The target was a winged helix-turn-helix domain-containing protein from Guyparkeria: MQGPETRRQHSTAQAQGRSAEAQRARVLAHLRQHHRLTTIEARERLNVLHPAGRVFELRARGHRIETLWRTERDAAGNPHHVAEYVLMPGVAEVSQ

The starting binder was an antibody Fv with a heavy chain (HC) and a light chain (LC): VH: QVQLQESGPGLVAPSQSLSITCTVSGFSLTSYQVNWVRQPPGKGLEWLGMIMLKGDTAYNSALKSRLSISKDNSKSQVFLKMNSLHTDDTARYYCARWDSGYFLYWGQGTTLTVSS VL: DIVLTQSPASLSASVGETVTITCRASGNIFYNLAWYQQKQGKSPQLLVYYALKLADGVPSRFSGSGSGTQYSLKINSLQPDDFGSYYCQHSFEPPSTFGGGTKLEIK

In silico complex, binder last:
């Protein structure tokens, strides 16, 4: 019972979990599909509490992601300034 | 080539209003956000605010009751207005293009002196 | 509001020395930090963005480091052209703020 099944269960839990790698994968998949991701969407739809850190790591891995600021209103109508991350097309460059 | 240039009145009396224009070229105000930053003589940089792509704004918390930022996309101009001027508002005023949180492109700045 | 505490406020150094300037944020800014150089009478010039990335055209003797709430700018082998003021700036959330600055003078 301990061998391959335990390793598969461990890998699946890690892939589903809170790991930085899993969070980056969810952020990148969303950006590839929708081109844009707000901090609110990252928290509520992707379960990524700190998208700024994941975006930093994705940039370090060569992804071109721009950050804009914008205003969104919550359900009570209160304005919030949020970051919006935008995936840009083209070849990624690693800056020195 | 990206350029920003500030123009303003130079000298203004206390209690009056400031109006400064940032004229941009080499990029579109529909694609890039612009910020205002000031620097009193011999002192540090102070972020004043920004105008976002759709026209909404964010301001320095200490100054927001006196600040207004607007733009005209078709004229490639961003406007800073500041009311109820004090001598402490004497500074060089810059506009700068937002590039994902950092300012690669700055104007040369325009000096405002608030004095009677 | 995020406050950036920059130190030292002033620094004297000789050509060829290595200097380090620090910037402490009052909360985690997740690498959303830039460093600027400003020479007397000139507009600020970007040196480092996203805490660690060197802007195009900036000599490799400049480097940024840090994470979380503590960040640094290092200048190796100081050159005469490096004198001036240095500022950190965050863009994690509005309002953006600058550090108080560091004036770097020749000894």
């Amino acid at each position: 019972m301990q061998g391959p099944e335990t390793r598969r269960q461990h890998s699946t839990a890690q892939a589903q979990g809170r790991s930085a790698e899993a969070q980056r994968a969810r952020v990148l998949a969303h950006l590839r599909q929708h081109h844009r991701l707000t901090t609110i969407e990252a928290r509520e739809r992707l379960n990524v509490l700190h998208p700024a850190g994941r975006v930093f790591e994705l940039r370090a891995r060569g992804h071109r992601i721009e950050t804009l600021w914008r205003t969104e209103r919550d359900a009570a109508g209160n304005p919030h300034h949020v970051a919006e991350y935008v995936l840009m097309p083209g070849v990624a460059e690693v800056s020195q | 080539q990206v350029q920003l240039q500030e123009s303003g009145p130079g000298l203004v009396a206390p209690s009056q209003s400031l109006s400064i224009t940032c004229t941009v070229s080499g990029f579109s105000l529909t694609s890039y956000q612009v910020n205002w930053v000031r620097q009193p003589p011999g002192k540090g940089l102070e972020w004043l605010g920004m105008i976002m792509l759709k026209g909404d704004t964010a301001y320095n918390s200490a100054l927001k009751s006196r600040l207004s930022i607007s733009k005209d996309n078709s004229k490639s101009q961003v406007f800073l207005k500041m009311n109820s001027l004090h001598t402490d508002d004497t500074a060089r005023y810059y506009c700068a293009r937002w590039d994902s949180g950092y300012f690669l492109y700055w104007g040369q700045g325009t000096t405002l002196t608030v004095s009677s | 509001d995020i406050v950036l505490t920059q130190s030292p406020a002033s620094l004297s150094a000789s050509v060829g020395e290595t200097v380090t300037i620090t910037c402490r944020a009052s909360g985690n800014i997740f690498y959303n930090l830039a460093w600027y150089q400003q020479k007397q009478g000139k507009s600020p010039q970007l040196l480092v963005y996203y805490a660690l990335k060197l802007a195009d055209g900036v000599p490799s003797r400049f480097s940024g480091s840090g994470s979380g709430t503590q960040y640094s700018l290092k200048i190796n082998s100081l050159q005469p052209d490096d004198f001036g003021s240095y500022y950190c700036q965050h863009s994690f959330e509005p309002p953006s703020t600058f550090g108080g600055g560091t004036k770097l003078e020749i000894k």

Numbering is sequential along each chain, not by an antibody scheme, and residues without an HC or LC label belong to the target. All structures and binding effects here are computational estimates that experiments would have to confirm.

The site had two parts. The HC lay mainly against a strand running from Glu66 to Thr71, with Trp69 and nearby His81 also touched by LC Pro94. Other LC residues covered loop residue His50 and a helix bearing Ala52, Gly53, Phe56 and Arg59. The starting design served as the first lead.

## Design 1: CDR-L2 and its framework

With LC Y49R + Y50G, predicted binding was weaker. LC Tyr50 had packed against Phe56 and Arg59 and hydrogen-bonded to Arg59, whereas glycine, lacking a side chain, only grazed Phe56. LC position 49 made no steady target contact in either form, so the missing tyrosine at LC 50 was the likelier cause.

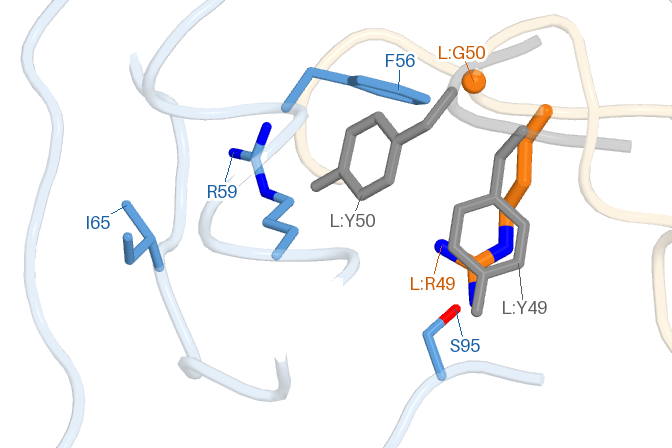
LC Y49R + Y50G near Phe56 and Arg59, with old side chains gray, new ones orange and target residues blue. These views use one predicted model apiece and draw its polar contacts as dashes; some don't hold up in repeat predictions, and the text doesn't count them.

## Design 2: CDR-L1 and CDR-L3

LC Y31M + P94R had a strongly negative predicted effect, and the complex could not be modelled reliably. LC Tyr31 had rested on Phe56, and LC Pro94 on Trp69 and His81. A long, charged arginine may have suited that aromatic patch poorly, but either change could have been responsible.

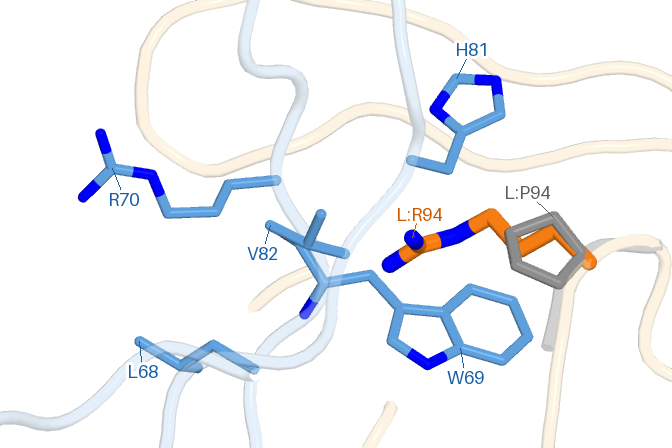
LC P94R, laid onto the lead's pose, near Trp69 and His81.

## Design 3: two asparagines

Predicted binding was much weaker with HC Q33N + LC Y50N, and no dependable pose emerged. HC Gln33 had packed against Leu68, which a shorter amide might not reach. At LC 50, asparagine could still form hydrogen bonds but offered no ring to cover Phe56 and Arg59.

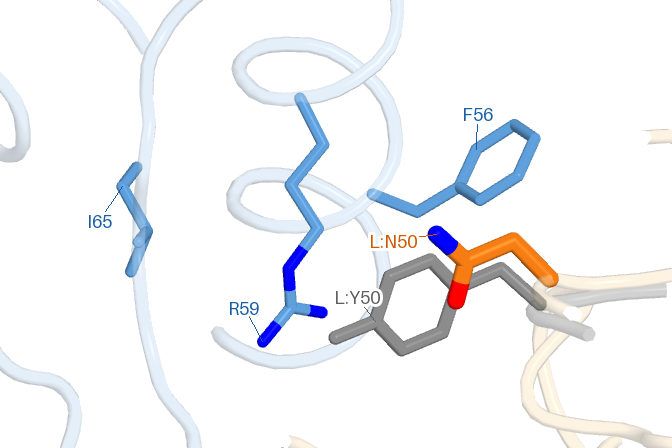
LC Y50N beside Phe56 and Arg59.

## Design 4: aliphatic side chains

HC W98M + LC Y31L + LC Y50I + LC E93M made predicted binding far weaker, leaving the pose uncertain. HC Trp98 had packed on Trp69 and hydrogen-bonded to the Thr67 backbone, while both LC tyrosines had met Phe56. Removing three aromatic side chains at once plausibly cost too much on both halves of the site.

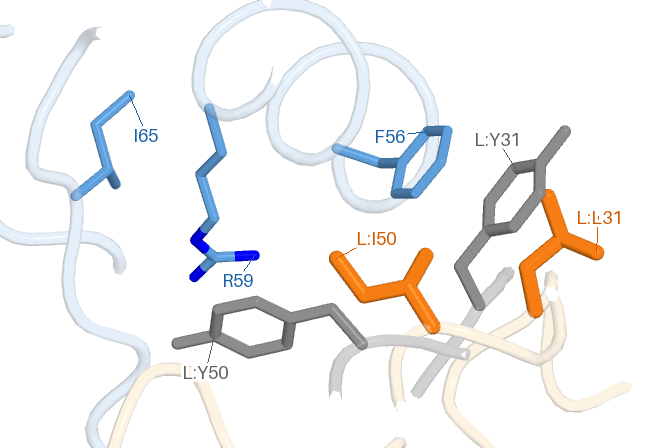
LC Y50I + Y31L around Phe56 and Arg59.

## Design 5: along the strand

For HC Q33Y + LC S96I, the predicted effect was sharply negative, with no trustworthy pose. HC Gln33 had lain against Leu68, and LC Ser96 had brushed Trp69. Both replacements were bulkier, so crowding was one possible explanation.

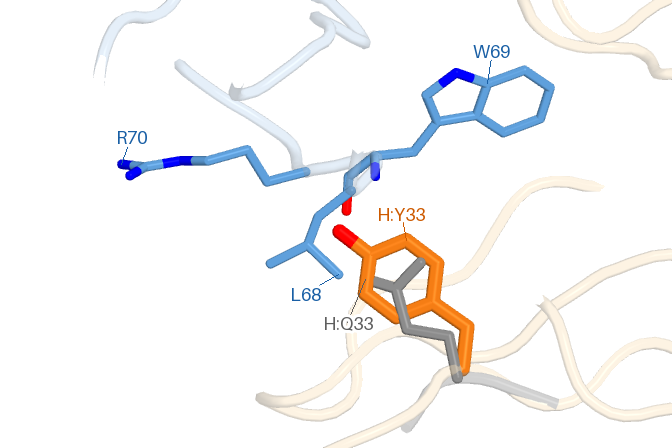
HC Q33Y, laid onto the lead's pose, near Leu68 and Trp69.

## Design 6: around Trp69 and Phe56

HC M52F + HC W98Y + LC Y31H + LC P94M gave far weaker predicted binding. Three of the original residues had packed on Trp69, and LC Tyr31 on Phe56. Without a reliable model of the new contacts, no single change could be blamed.

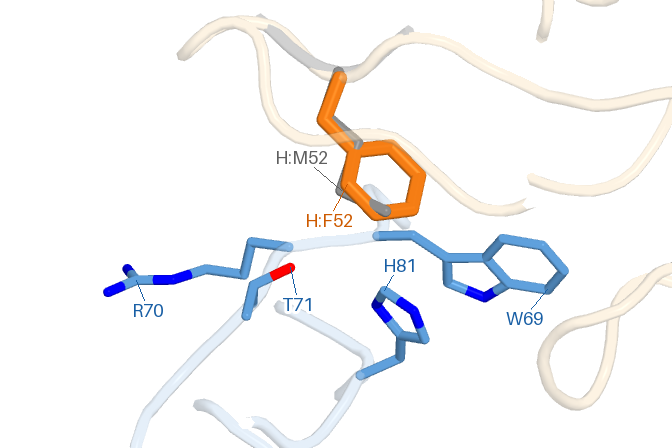
HC M52F, laid onto the lead's pose, near Trp69, Arg70 and His81.

## Design 7: CDR-H3 and CDR-L3

With HC W98Y + LC F92L, predicted binding was stronger. HC Tyr98 kept the hydrogen bond to the Thr67 backbone, added one to Trp69, and packed along Thr67, Leu68 and Trp69. Its ring and hydroxyl, which can both donate and accept hydrogen bonds, seemed well suited to a strand offering both greasy and polar groups.

LC Leu92 touched Ala52 more lightly than phenylalanine had, but LC Ser91 now met Trp69, and LC Glu93 bonded to Thr39 and packed on Val82. The credit could not be divided, and both changes went into the current lead.

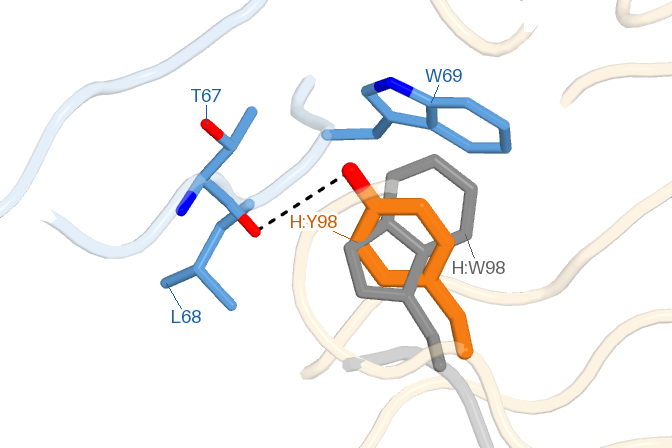
HC W98Y against Thr67, Leu68 and Trp69.

## Design 8: CDR-H3 and CDR-L1

HC Y98V + LC F30Y left predicted binding essentially unchanged. HC Val98 kept the packing on Trp69 but lost both hydrogen bonds. LC Tyr30 covered His50, Ala52 and Gly53 as phenylalanine had, and added a hydrogen bond to His50. Gain and loss may have cancelled, and neither change was kept.

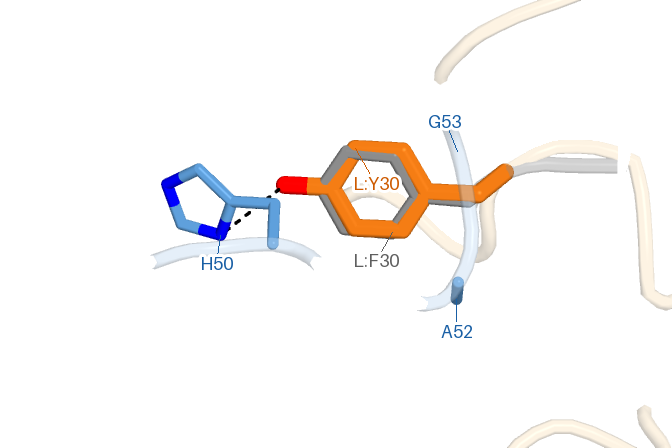
LC F30Y beside His50, Ala52 and Gly53.

## Design 9: tryptophan and glycine

The predicted effect of HC Y98W + LC E93G was strongly negative, and the pose became unreliable. Tryptophan had been accommodated at HC 98 in the starting design, which cast suspicion on the glycine. That change removed the side chain that met Thr39 and Val82 and may have loosened the loop.

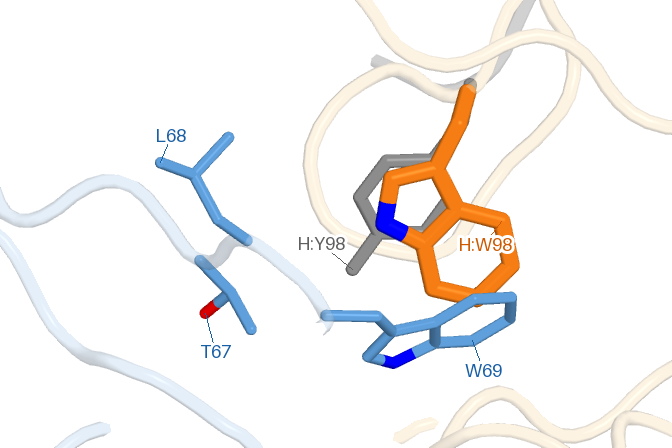
HC Y98W, laid onto the lead's pose, near Thr67, Leu68 and Trp69.

## Design 10: the edges of the site

HC D56H + LC F30Q + LC Y31F + LC L92F weakened predicted binding greatly, and no convincing complex formed in the model. HC Asp56 had contacted Thr71, and LC Phe30 had lain over His50, Ala52 and Gly53. Small residues such as these last two leave room for a flat ring, which glutamine might replace poorly, though that was only one of several possible causes.

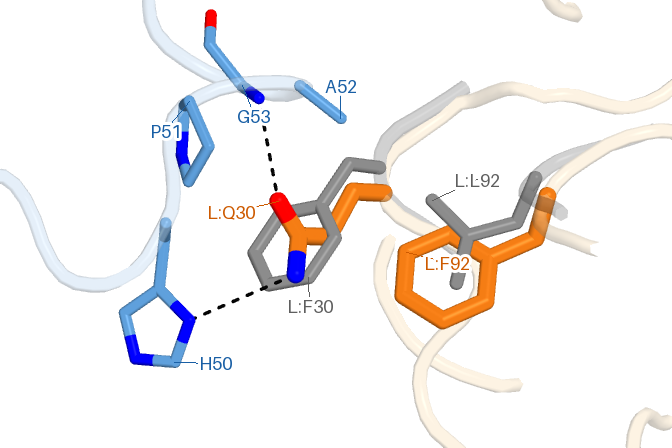
LC F30Q + L92F near His50, Ala52 and Gly53.

## Design 11: CDR-H1 and CDR-L1

Predicted binding fell steeply with HC N35T + LC Y31L. LC Leu31 still packed on Phe56, and HC Thr35 lost only a glancing contact with Trp69. Elsewhere, packing on Glu66 and Val82 disappeared while other contacts formed. These modest shifts did not explain so large a drop.

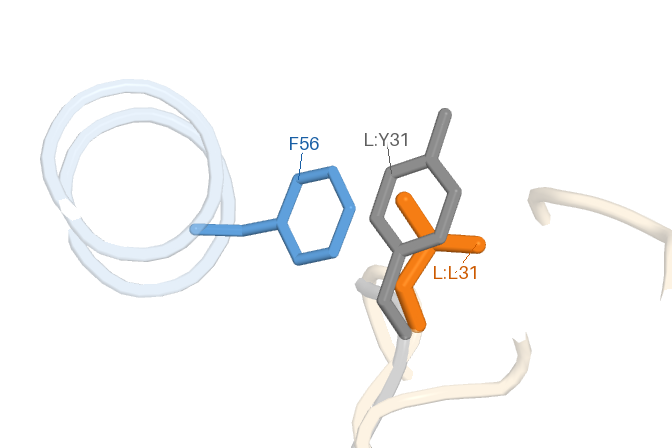
LC Y31L next to Phe56.

## Design 12: within CDR-H3

With HC Y98M + S100Y, the predicted effect was about neutral. HC Met98 packed on Leu68 and Trp69 without tyrosine's hydrogen bonds. HC Tyr100 gave up serine's bond to the Thr67 backbone, but reached Ile65 and bonded to Glu66 through its own backbone. Wider packing may have offset the lost bonds, and the current lead stayed.

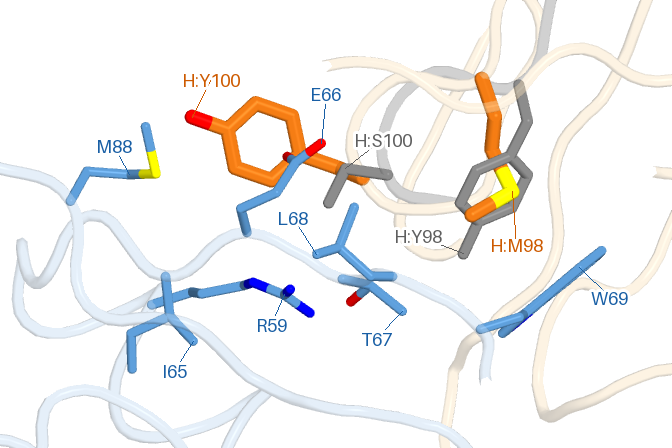
HC S100Y + Y98M along the stretch from Ile65 to Trp69.

## Design 13: two charges

HC T57K + LC Y31D had a negative predicted effect. HC Lys57 only skimmed His81, like the threonine before it. LC Asp31 still touched Phe56, but LC Tyr50 lost its hydrogen bond to Arg59. A carboxylate is a poor partner for a phenyl face and may also have disturbed that neighboring bond.

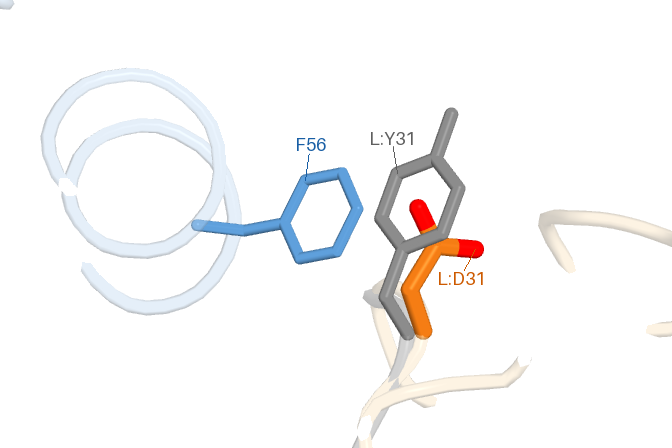
LC Y31D next to Phe56.

## Design 14: within CDR-L3

LC E93G + S96I produced much weaker predicted binding and no credible pose. LC Glu93 had met Thr39 and Val82, and LC Ser96 had lain at the edge of Trp69. Each change had now appeared in two sharply weaker designs, making both suspect, although neither was tested alone.

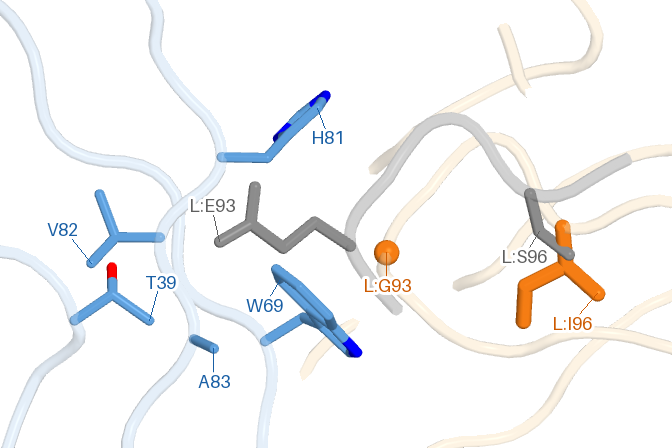
LC E93G + S96I near Thr39, Trp69 and Val82.

## Design 15: across the LC loops

Under LC F30A + Y31G + L52D + E93R, predicted binding was far weaker and the pose unresolved. The changes stripped two rings from the helix contact, put a charge near Phe56, and reversed the charge beside Thr39. Together they probably left the LC little to hold.

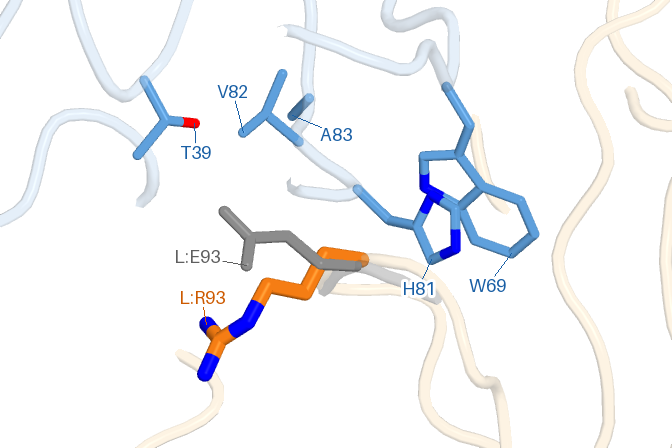
LC E93R, laid onto the lead's pose, near Thr39 and Val82.

## Design 16: neighbors in CDR-L1

The predicted effect of LC Y31H + N32Q was positive. LC His31 preserved the packing on Phe56 with a smaller aromatic ring. LC Gln32, one carbon longer than asparagine, extended a light touch on Ala52 to Phe56 and Arg59. The pair may have fitted the helix more closely, and both changes joined the current lead.

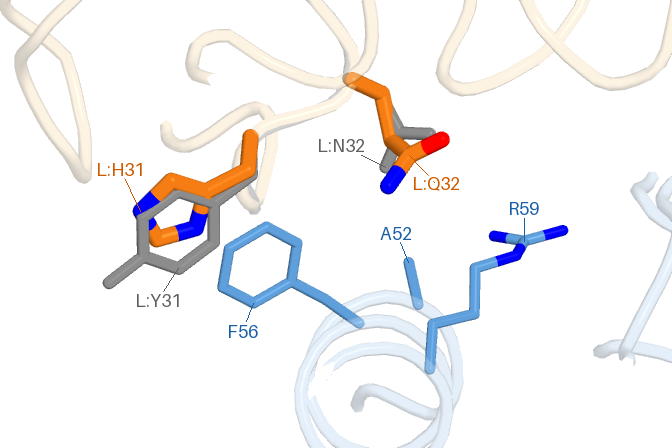
LC Y31H + N32Q facing Ala52, Phe56 and Arg59.

## Design 17: both third loops

HC D99Y + LC P94M gave weaker predicted binding. HC Tyr99 packed against and hydrogen-bonded to Glu66, where aspartate had made no steady contact. LC Met94 met Trp69 and His81 just as proline had, although LC Ser91 lost its packing on Trp69. The contacts offered no clear explanation, showing that a new hydrogen bond need not mean a better design.

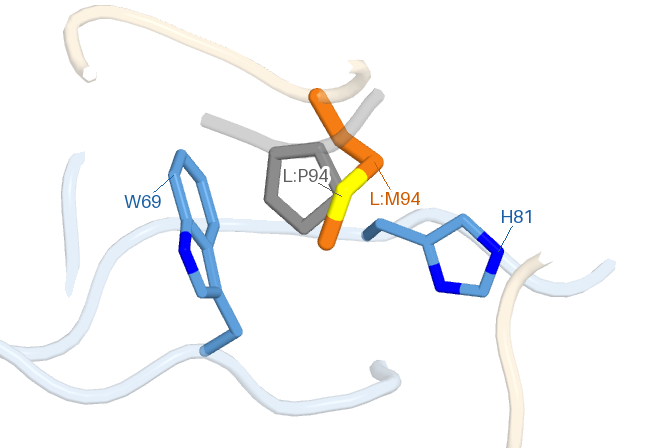
LC P94M against Trp69 and His81.

## Design 18: both chains near Trp69

Predicted binding was stronger with HC M52F + HC Y102R + LC P94M + LC S96L. HC Phe52 met Trp69, Arg70 and His81 as methionine had, perhaps with a better fit from its rigid ring. LC Met94 stayed on Trp69 and His81, LC Leu96 grazed Trp69, and HC Arg102 made no steady target contact. Nearby, LC Gln32 settled against Ala52, while HC Leu53 and LC Ser91 lost packing. No one change could claim the gain, and all four were kept.

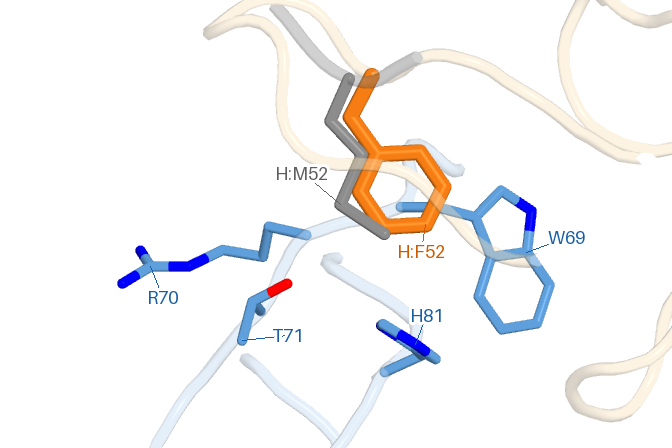
HC M52F against Trp69, Arg70 and His81.

## The resulting binder

Design 18 was the best overall, with a confidently modelled interface and far stronger predicted binding than the start: VH: QVQLQESGPGLVAPSQSLSITCTVSGFSLTSYQVNWVRQPPGKGLEWLGMIFLKGDTAYNSALKSRLSISKDNSKSQVFLKMNSLHTDDTARYYCARYDSGRFLYWGQGTTLTVSS VL: DIVLTQSPASLSASVGETVTITCRASGNIFHQLAWYQQKQGKSPQLLVYYALKLADGVPSRFSGSGSGTQYSLKINSLQPDDFGSYYCQHSLEMPLTFGGGTKLEIK

It carried HC M52F + W98Y + Y102R and LC Y31H + N32Q + F92L + P94M + S96L. These included all four changes from the much weaker design 6, so their predicted value depended on the surrounding residues.

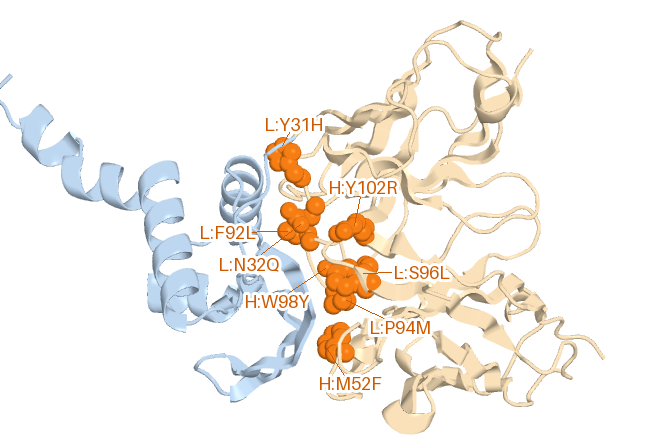
The final complex, with the target pale blue, the binder pale orange and side chains that differ from the start as orange spheres.

## What this target wants

On the strand, the predictions favored enclosing Trp69 with hydrophobic side chains: HC Met50, HC Phe52, HC Tyr98 and LC Met94, with HC Phe52 and LC Met94 also covering His81. Polar groups completed the fit, with HC Tyr98 and HC Ser100 bonding to the Thr67 backbone, HC Gln33 to the Trp69 backbone, and HC Asp56 to Thr71. Valine or methionine at HC 98 held level only alongside a second change.

On the helix, the predictions favored rings: phenylalanine or tyrosine at LC 30 over Ala52 and Gly53, histidine at LC 31 on Phe56 paired with glutamine at LC 32, and tyrosine at LC 50 to cover Phe56 and bond to Arg59.

They disfavored designs that removed these rings, placed aspartate near Phe56, replaced HC Gln33 or LC Glu93, or put isoleucine at LC 96. Since every design combined changes, these preferences remained inferences about combinations.